The binder covers a surface of a CRM domain-containing protein that runs from a positively charged helix, across several strands, to the adjoining loops. It is a 92-residue minibinder that meets this surface with two helices and nearby loops. All structures and shifts in binding described here are computed, and none is measured.

Target sequence: MLTGKQKRFLRAKAHHLKPIFQVGKDGVNENMLTQVSEALEKRELIKVNVLQNCLEDKEDVAEQLVNGTNAELVQIIGATIVLYRESEEHKTIELP

Starting binder: QALLNYYEEDFEEYAEKLIEEEAEDGVGEEEILEDLEDGAELYIESIEENQELNKEEEEEEVLTEEEIEELRRRLQRLIRRVLRRFFRRRNQ

Structure prediction before any mutation:
């Protein structure tokens, strides 16, 4: 569970990142969860965009991503979900 | 417009959560204002990026450039309103 200070730190680090995943009408499925998990292992901090044709609310999408990848939710801002997960082999972010 | 109202209300929810979290951590009002202004910029960018990606999916409710600038103005007024509402009680 991220503290407020840790979330503030991660929001600042995520500021310049671009989304690398889009969730559309197919929603969140096993293949996406696998790809997101691999991206989190490499990068620790990623952005996911929720397309307008997605049938689920962005909050529900975020919950599925968090539960399916064991990530932490940093924030939901606009159509963008920011996720964090400490890498097992490529740790680069030092949380305050 | 209904879409502008939706985006403004969505950002208000984000702003209220951010203020509560940072104030609880002892972040000062000036730093919170800066974070909210950064958040408004990121919010607008997120909508613009989303609109570009949605063009290929045929389900587009889009804001014109003029409407984007109106949203920007609304978010700036909203930030001031939410901050005043939250910190007014602390002046008592």
């Amino acid at each position: 569970m991220l503290t407020g200070k840790q979330k503030r730190f991660l929001r600042a680090k995520a500021h310049h990142l671009k989304p690398i995943f889009q969730v559309g009408k197919d929603g969140v499925n096993e293949n996406m969860l696998t790809q997101v998990s691999e991206a989190l292992e490499k990068r620790e901090l990623i952005k996911v965009n929720v397309l307008q044709n997605c049938l689920e609310d962005k909050e529900d999408v975020a919950e599925q991503l968090v539960n399916g990848t064991n990530a932490e939710l940093v924030q939901i801002i606009g159509a963008t979900i920011v996720l964090y997960r400490e890498s097992e082999e490529h740790k680069t972010i030092e949380l305050p | 417009q209904a879409l502008l109202n939706y985006y403004e209300e969505d950002f208000e929810e984000y702003a209220e959560k951010l203020i509560e979290e940072e104030a609880e951590d002892g972040v000062g009002e000036e730093e919170i204002l800066e974070d909210l202004e950064d958040g408004a910029e990121l919010y607008i960018e997120s909508i613009e990026e989303n609109q570009e990606l949605n063009k290929e999916e045929e389900e587009e409710e889009v804001l014109t450039e003029e409407e984007i600038e109106e949203l920007r103005r609304r978010l700036q007024r909203l930030i001031r309103r939410v901050l005043r509402r939250f910190f007014r009680r602390r002046n008592q």

Each trial changes the incumbent, the best binder so far.

In the binder's first helix, Tyr14 hydrogen-bonds to target Gln75 and rests on Ile77, Leu18 lies against target Arg11, and Glu22 forms salt bridges with target Arg8 and Arg11. Assume Tyr14→Gln/Leu18→Ala/Glu22→Trp is introduced. Is binding predicted to drop? Yes, steeply. The variant cannot be placed reliably on the target, so its contacts are unknown. Losing packing and charge pairing together probably unseats the helix.

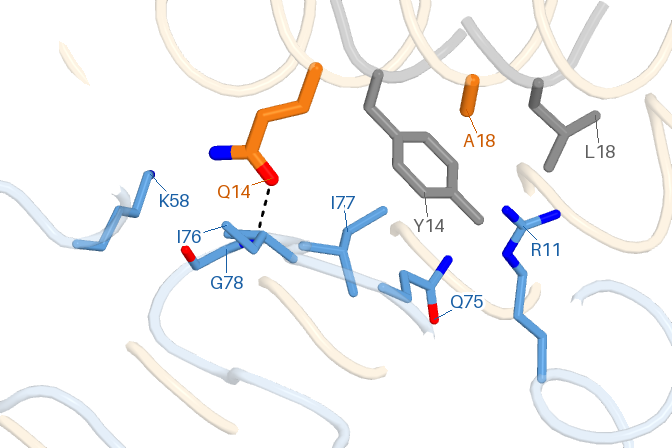
Tyr14→Gln/Leu18→Ala is shown with old side chains gray, new ones orange, and target residues, including Arg11, Gln75 and Ile77, blue. In every panel, a dashed line is a polar contact in that particular model; only those that persist from model to model count as bonds in the text.

Binder Lys17 has no lasting contact with the target. Is the Lys17→Asn variant predicted to bind worse than the incumbent? No, it is about equivalent, and is not kept. Asparagine finds no partner either, which likely explains the tolerance.

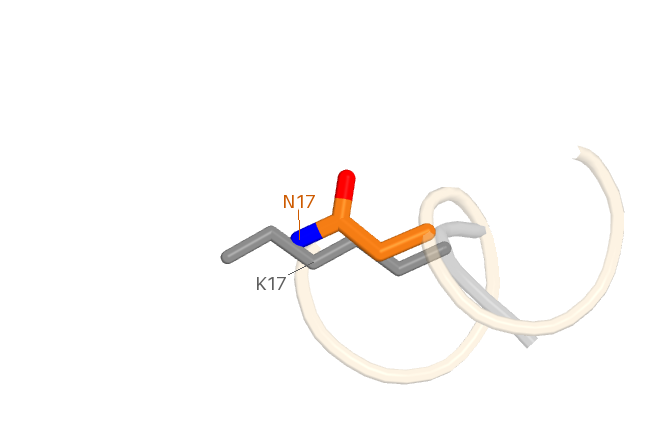
Lys17→Asn has no target residue near enough to draw.

In the binder's second helix, Leu42 leans on target His15, while Ser46 hydrogen-bonds to target Thr80 and the backbone of Ile77 and Ala79. Would Leu42→Tyr/Ser46→Tyr give a better binder? No, the prediction is a far worse one. Tyr42 still meets His15. Tyr46 lies on target Gly78 and Ala79, retaining only the Ala79 bond, and binder Asn50 loses its bonds to target Asn49 and Val50. A ring may be too bulky for serine's place.

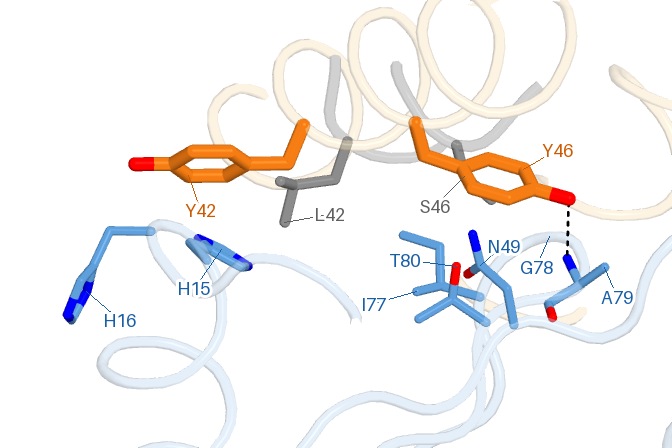
Leu42→Tyr/Ser46→Tyr appears with target His15 and Ile77 through Thr80.

Binder Asp35 pairs with target Arg8, loop residue Glu60 grazes target Gln52, and Ser46 bonds as before. Is Asp35→Glu/Ser46→Tyr/Glu60→Pro harmful or helpful to the modelled complex? Harmful. Glu35 touches Arg8 but moves its salt bridge to target Arg11, Pro60 stays peripheral, and Tyr46 packs without hydrogen bonds. Binder Asp25 also lets go of target Gly4 and Lys5. Tyrosine is again a suspect, though it is not tested alone.

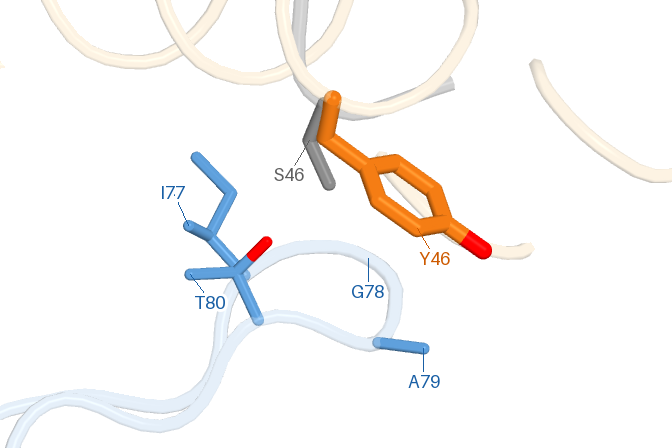
Ser46→Tyr is drawn beside target Ile77, Gly78, Ala79 and Thr80.

Binder Asp10, in the first helix, forms a salt bridge with target Lys58, and Asp38, in the second, brushes target His15. With Asp10→Asn/Asp38→Glu, is binding predicted to drop? Yes, sharply. Glu38 settles against His15, but neutral Asn10 scarcely reaches Lys58, and hydrogen bonding by binder Ser46 and Asn50 thins. The lost charge pair is a plausible cause.

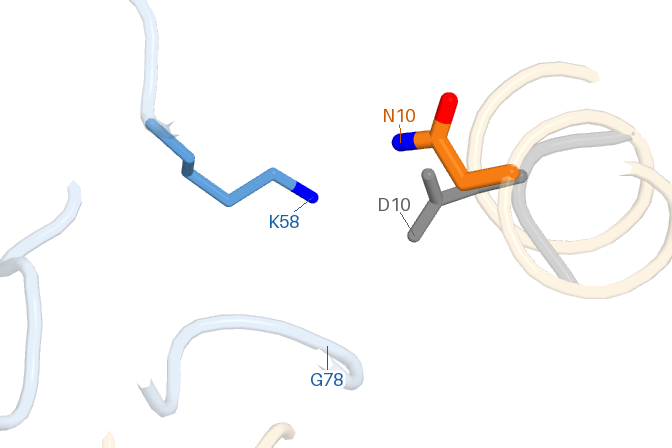
Asp10→Asn is shown with target Lys58 and Gly78.

Binder Val27, in the loop between the helices, rests on target Arg8. Is Val27→Trp expected to bind worse than the incumbent? No, about equally. Tryptophan rests on the same arginine, so its extra surface apparently adds little.

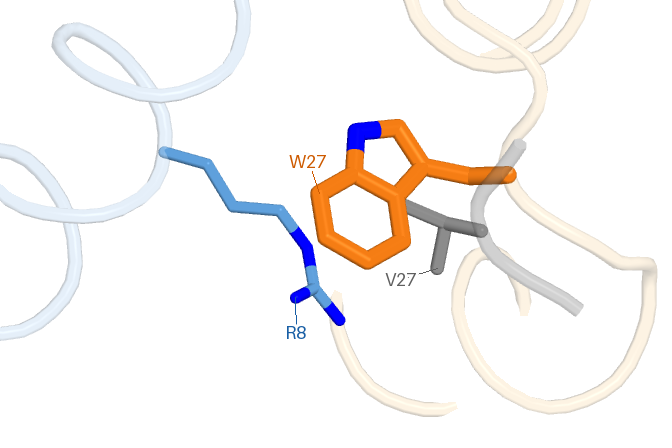
Val27→Trp sits beside target Arg8.

Binder loop residue Glu57 skims target Leu51 and Asn53. Would ordering Glu57→Asn give a better binder? No, an equivalent one is predicted. Asn57 skims only Asn53. Binder Glu60 gains contact with target Gln52, while binder Asp25 and Asn54 lose bonds to the target backbone, shifts that may offset each other.

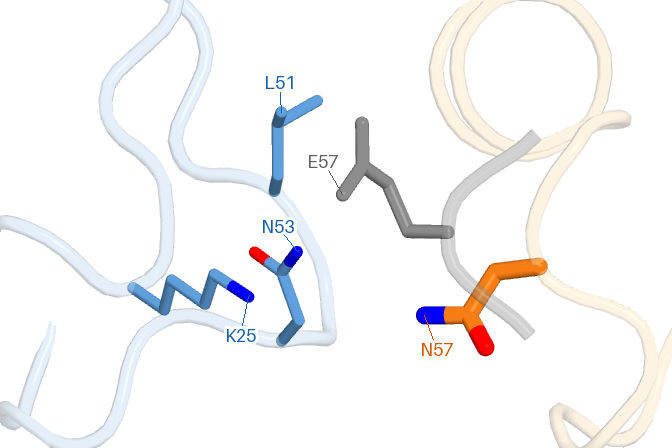
Glu57→Asn appears with target Lys25, Leu51 and Asn53.

Binder Glu21, in the first helix, forms salt bridges with target Lys7 and Arg11. Is Glu21→Gln harmful or helpful? Neither, it is computed to be roughly neutral. Glutamine gives up the bridges and touches target Gly4. Exposed charge pairs compete with water, which may explain why these seem dispensable.

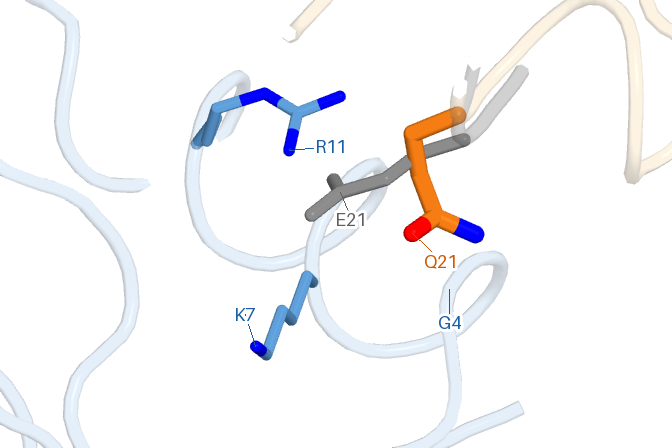
Glu21→Gln is drawn with target Gly4, Lys7 and Arg11.

Binder Asn54, late in the second helix, bonds to the backbone of target Gln52. Leu42 touches target His15, and Ser46 bonds around target Ala79. Assume Leu42→Glu/Ser46→Asp/Asn54→Thr is introduced. Is predicted binding weaker? Yes, it drops. Glu42 bonds to His15 and pairs with target Lys47, Asp46 loses the bond to target Ile77, and Thr54 merely touches Gln52. Binder Asn50 loses its hold on target Val50 and Ala79. This trial alone cannot apportion the loss.

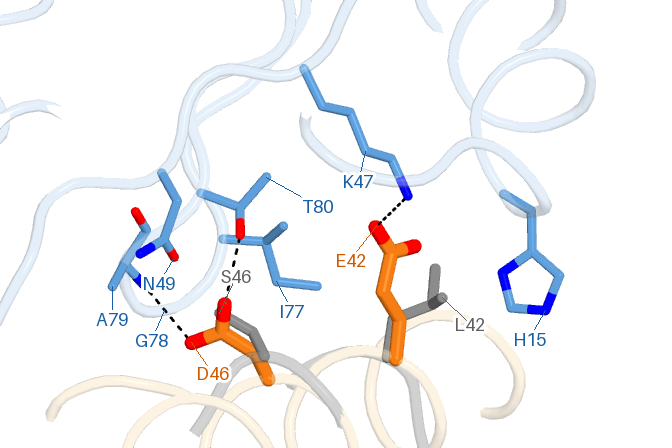
Leu42→Glu/Ser46→Asp appears with target His15, Lys47 and Ile77 through Thr80.

Binder Tyr43, in the second helix, covers target Ile77 and Gly78. Is the Tyr43→His variant predicted to bind worse? No, about the same, so the starting design remains the incumbent. Histidine keeps the Ile77 contact and bonds to Gly78's backbone, perhaps compensating for its smaller ring.

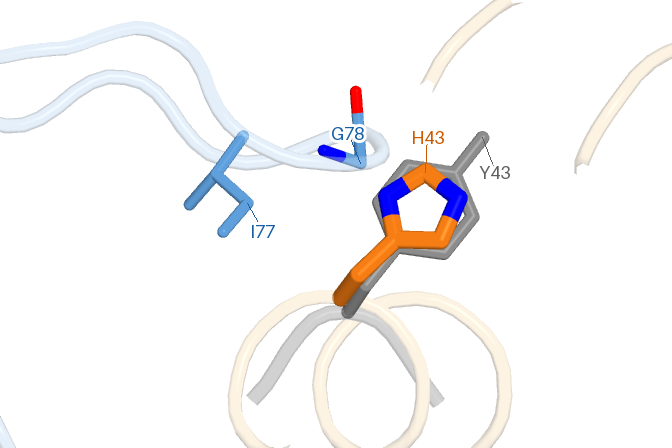
Tyr43→His is shown against target Ile77 and Gly78.

Binder Leu42 still leans on target His15. Would Leu42→Glu alone give a better binder? Yes, a better one is predicted, and it becomes the incumbent. Glutamate hydrogen-bonds to His15, lies along target Ile77 and forms a salt bridge with target Lys47. An acid seems to suit these polar and basic neighbours, which points to Asp46 or Thr54 as the burden in the earlier combination.

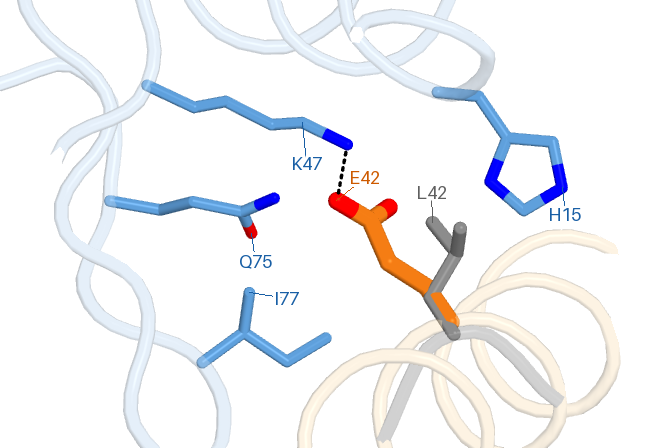
Leu42→Glu is drawn among target His15, Lys47, Gln75 and Ile77.

In this incumbent, Asp38 brushes target His15, Glu49 in the same helix rests on target Pro19, and Glu60 has no stable partner. Is Asp38→Val/Glu49→Leu/Glu60→Val harmful or helpful to predicted binding? Helpful, and all three changes are carried forward. Val38 packs against His15, Leu49 against Pro19 and Val60 against target Gln52, although binder Ser46 loses its bonds to target Ile77 and Thr80. Nonpolar side chains probably fit these spots better than acids, but none can be credited individually.

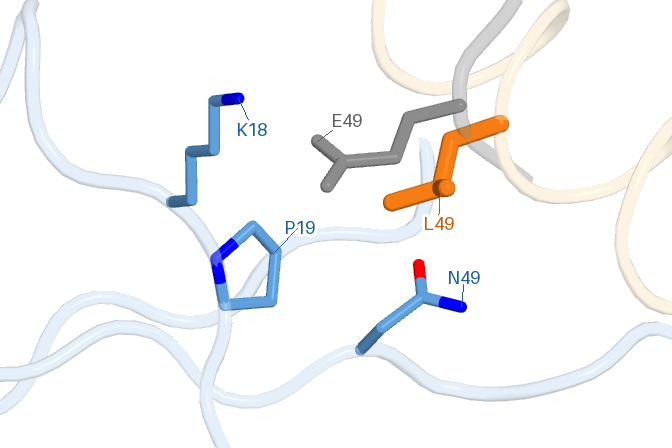
Glu49→Leu appears with target Lys18, Pro19 and Asn49.

Binder Asn50, in the second helix, bonds to target Asn49 and the backbone of Val50. Tyr43 covers target Ile77 and Gly78, and Lys17 is unengaged. With Lys17→Asn/Tyr43→Met/Asn50→Gln, is binding predicted to drop? Yes, it falls. Met43 covers the same residues, while Gln50 trades Asn49 for target Gln52 and Ala79. Since Asn17 alone is tolerated, the lost ring or the longer amide is the likelier cause.

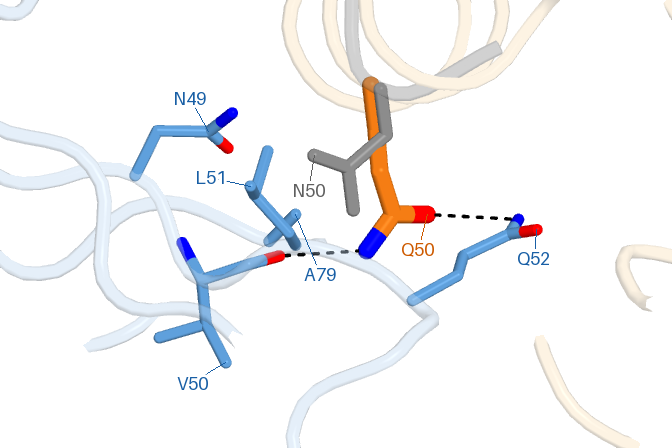
Asn50→Gln is shown with target Asn49 through Gln52 and Ala79.

Binder Asn54 now simply touches target Gln52, and Glu57 skims target Lys25 and Asn53. Is Asn54→Thr/Glu57→Asp expected to bind worse than the incumbent? No, better, and it takes over. Thr54 meets target Leu51 while Asp57 remains marginal, and binder Asn50 and Glu61 gain bonds to Gln52. Threonine's methyl group may suit the leucine, though its effect is not isolated.

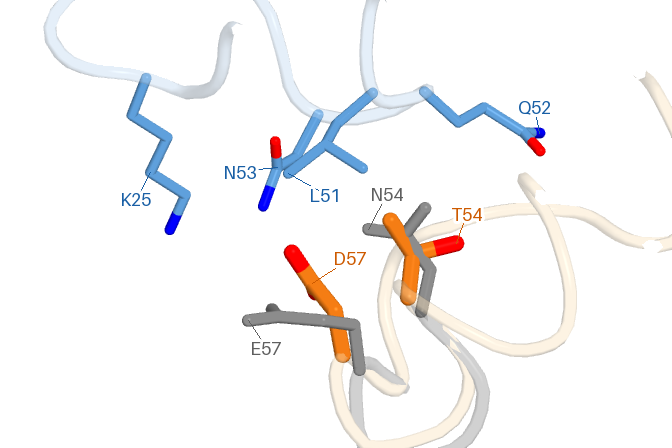
Asn54→Thr/Glu57→Asp is drawn with target Lys25, Leu51, Gln52 and Asn53.

Binder Gly39, in the second helix, only just reaches target Ile77. Would ordering Gly39→Val give a better binder? No, a much worse one is predicted. Valine presses on Ile77, and the contacts do not explain the loss. Its branched side chain may crowd the interface or strain the helix.

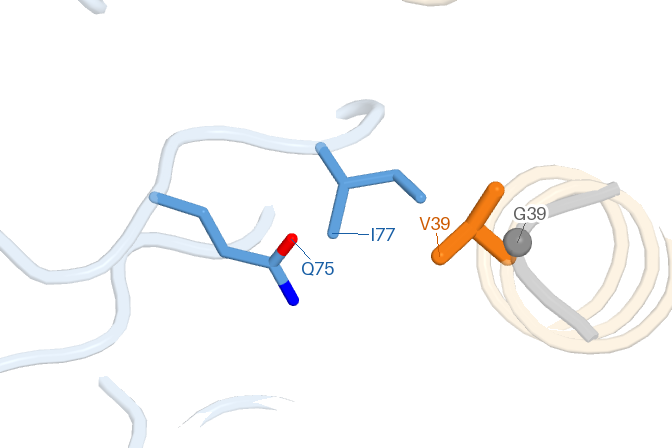
Gly39→Val sits near target Gln75 and Ile77.

Binder Tyr7, in the first helix, grazes target Gln52, Ser46 bonds to the backbone of target Ala79, and loop residue Thr64 has no steady partner. Is Tyr7→Thr/Ser46→Asp/Thr64→Ser harmful or helpful to the modelled complex? Very harmful. Thr7 and Ser64 are unengaged, Asp46 adds contacts with target Gly78 and Thr80, and binder Tyr14 loses target Gln75. Confining a charge against the target backbone could be costly, though the other changes may contribute.

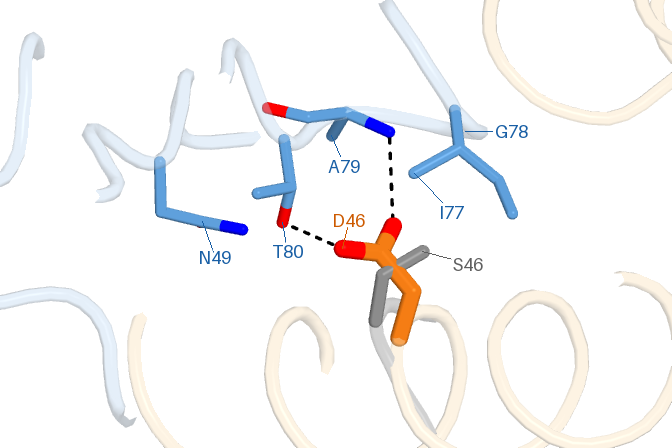
Ser46→Asp appears with target Asn49 and Ile77 through Thr80.

The best design carries Asp38→Val/Leu42→Glu/Glu49→Leu/Asn54→Thr/Glu57→Asp/Glu60→Val. It is predicted to bind far better than the start, with a confidently modelled interface.

Final binder: QALLNYYEEDFEEYAEKLIEEEAEDGVGEEEILEDLEVGAEEYIESIELNQELTKEDEEVEVLTEEEIEELRRRLQRLIRRVLRRFFRRRNQ

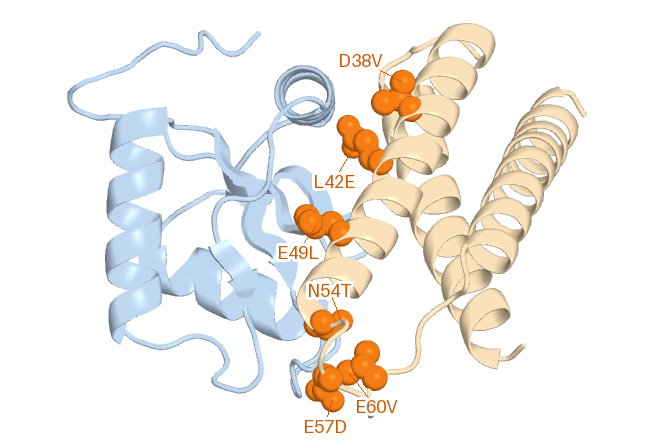
The final complex shows the target pale blue, the binder pale orange, and side chains that differ from the start as orange spheres.

The predictions favor acids facing the target's basic residues: binder Asp10 at target Lys58, Glu22 at Arg8 and Arg11, and Asp35 at Arg8. Binder Glu42, bonded to target His15, is the only gain traced to a single change. They also favor rings at binder positions 14 and 43 over target Ile77, and nonpolar surface from Val38, Leu49, Thr54 and Val60 against target His15, Pro19, Leu51 and Gln52 respectively. Compact polar side chains, binder Ser46 and Asn50, suit the target's exposed backbone, while binder positions 17, 21, 27 and 57 tolerate the single changes tried.

The predictions argue against valine at binder Gly39. On the less direct evidence of combined changes, they also argue against bulk or charge at position 46, neutralizing Asp10, and replacing Tyr14, Leu18 and Glu22 together.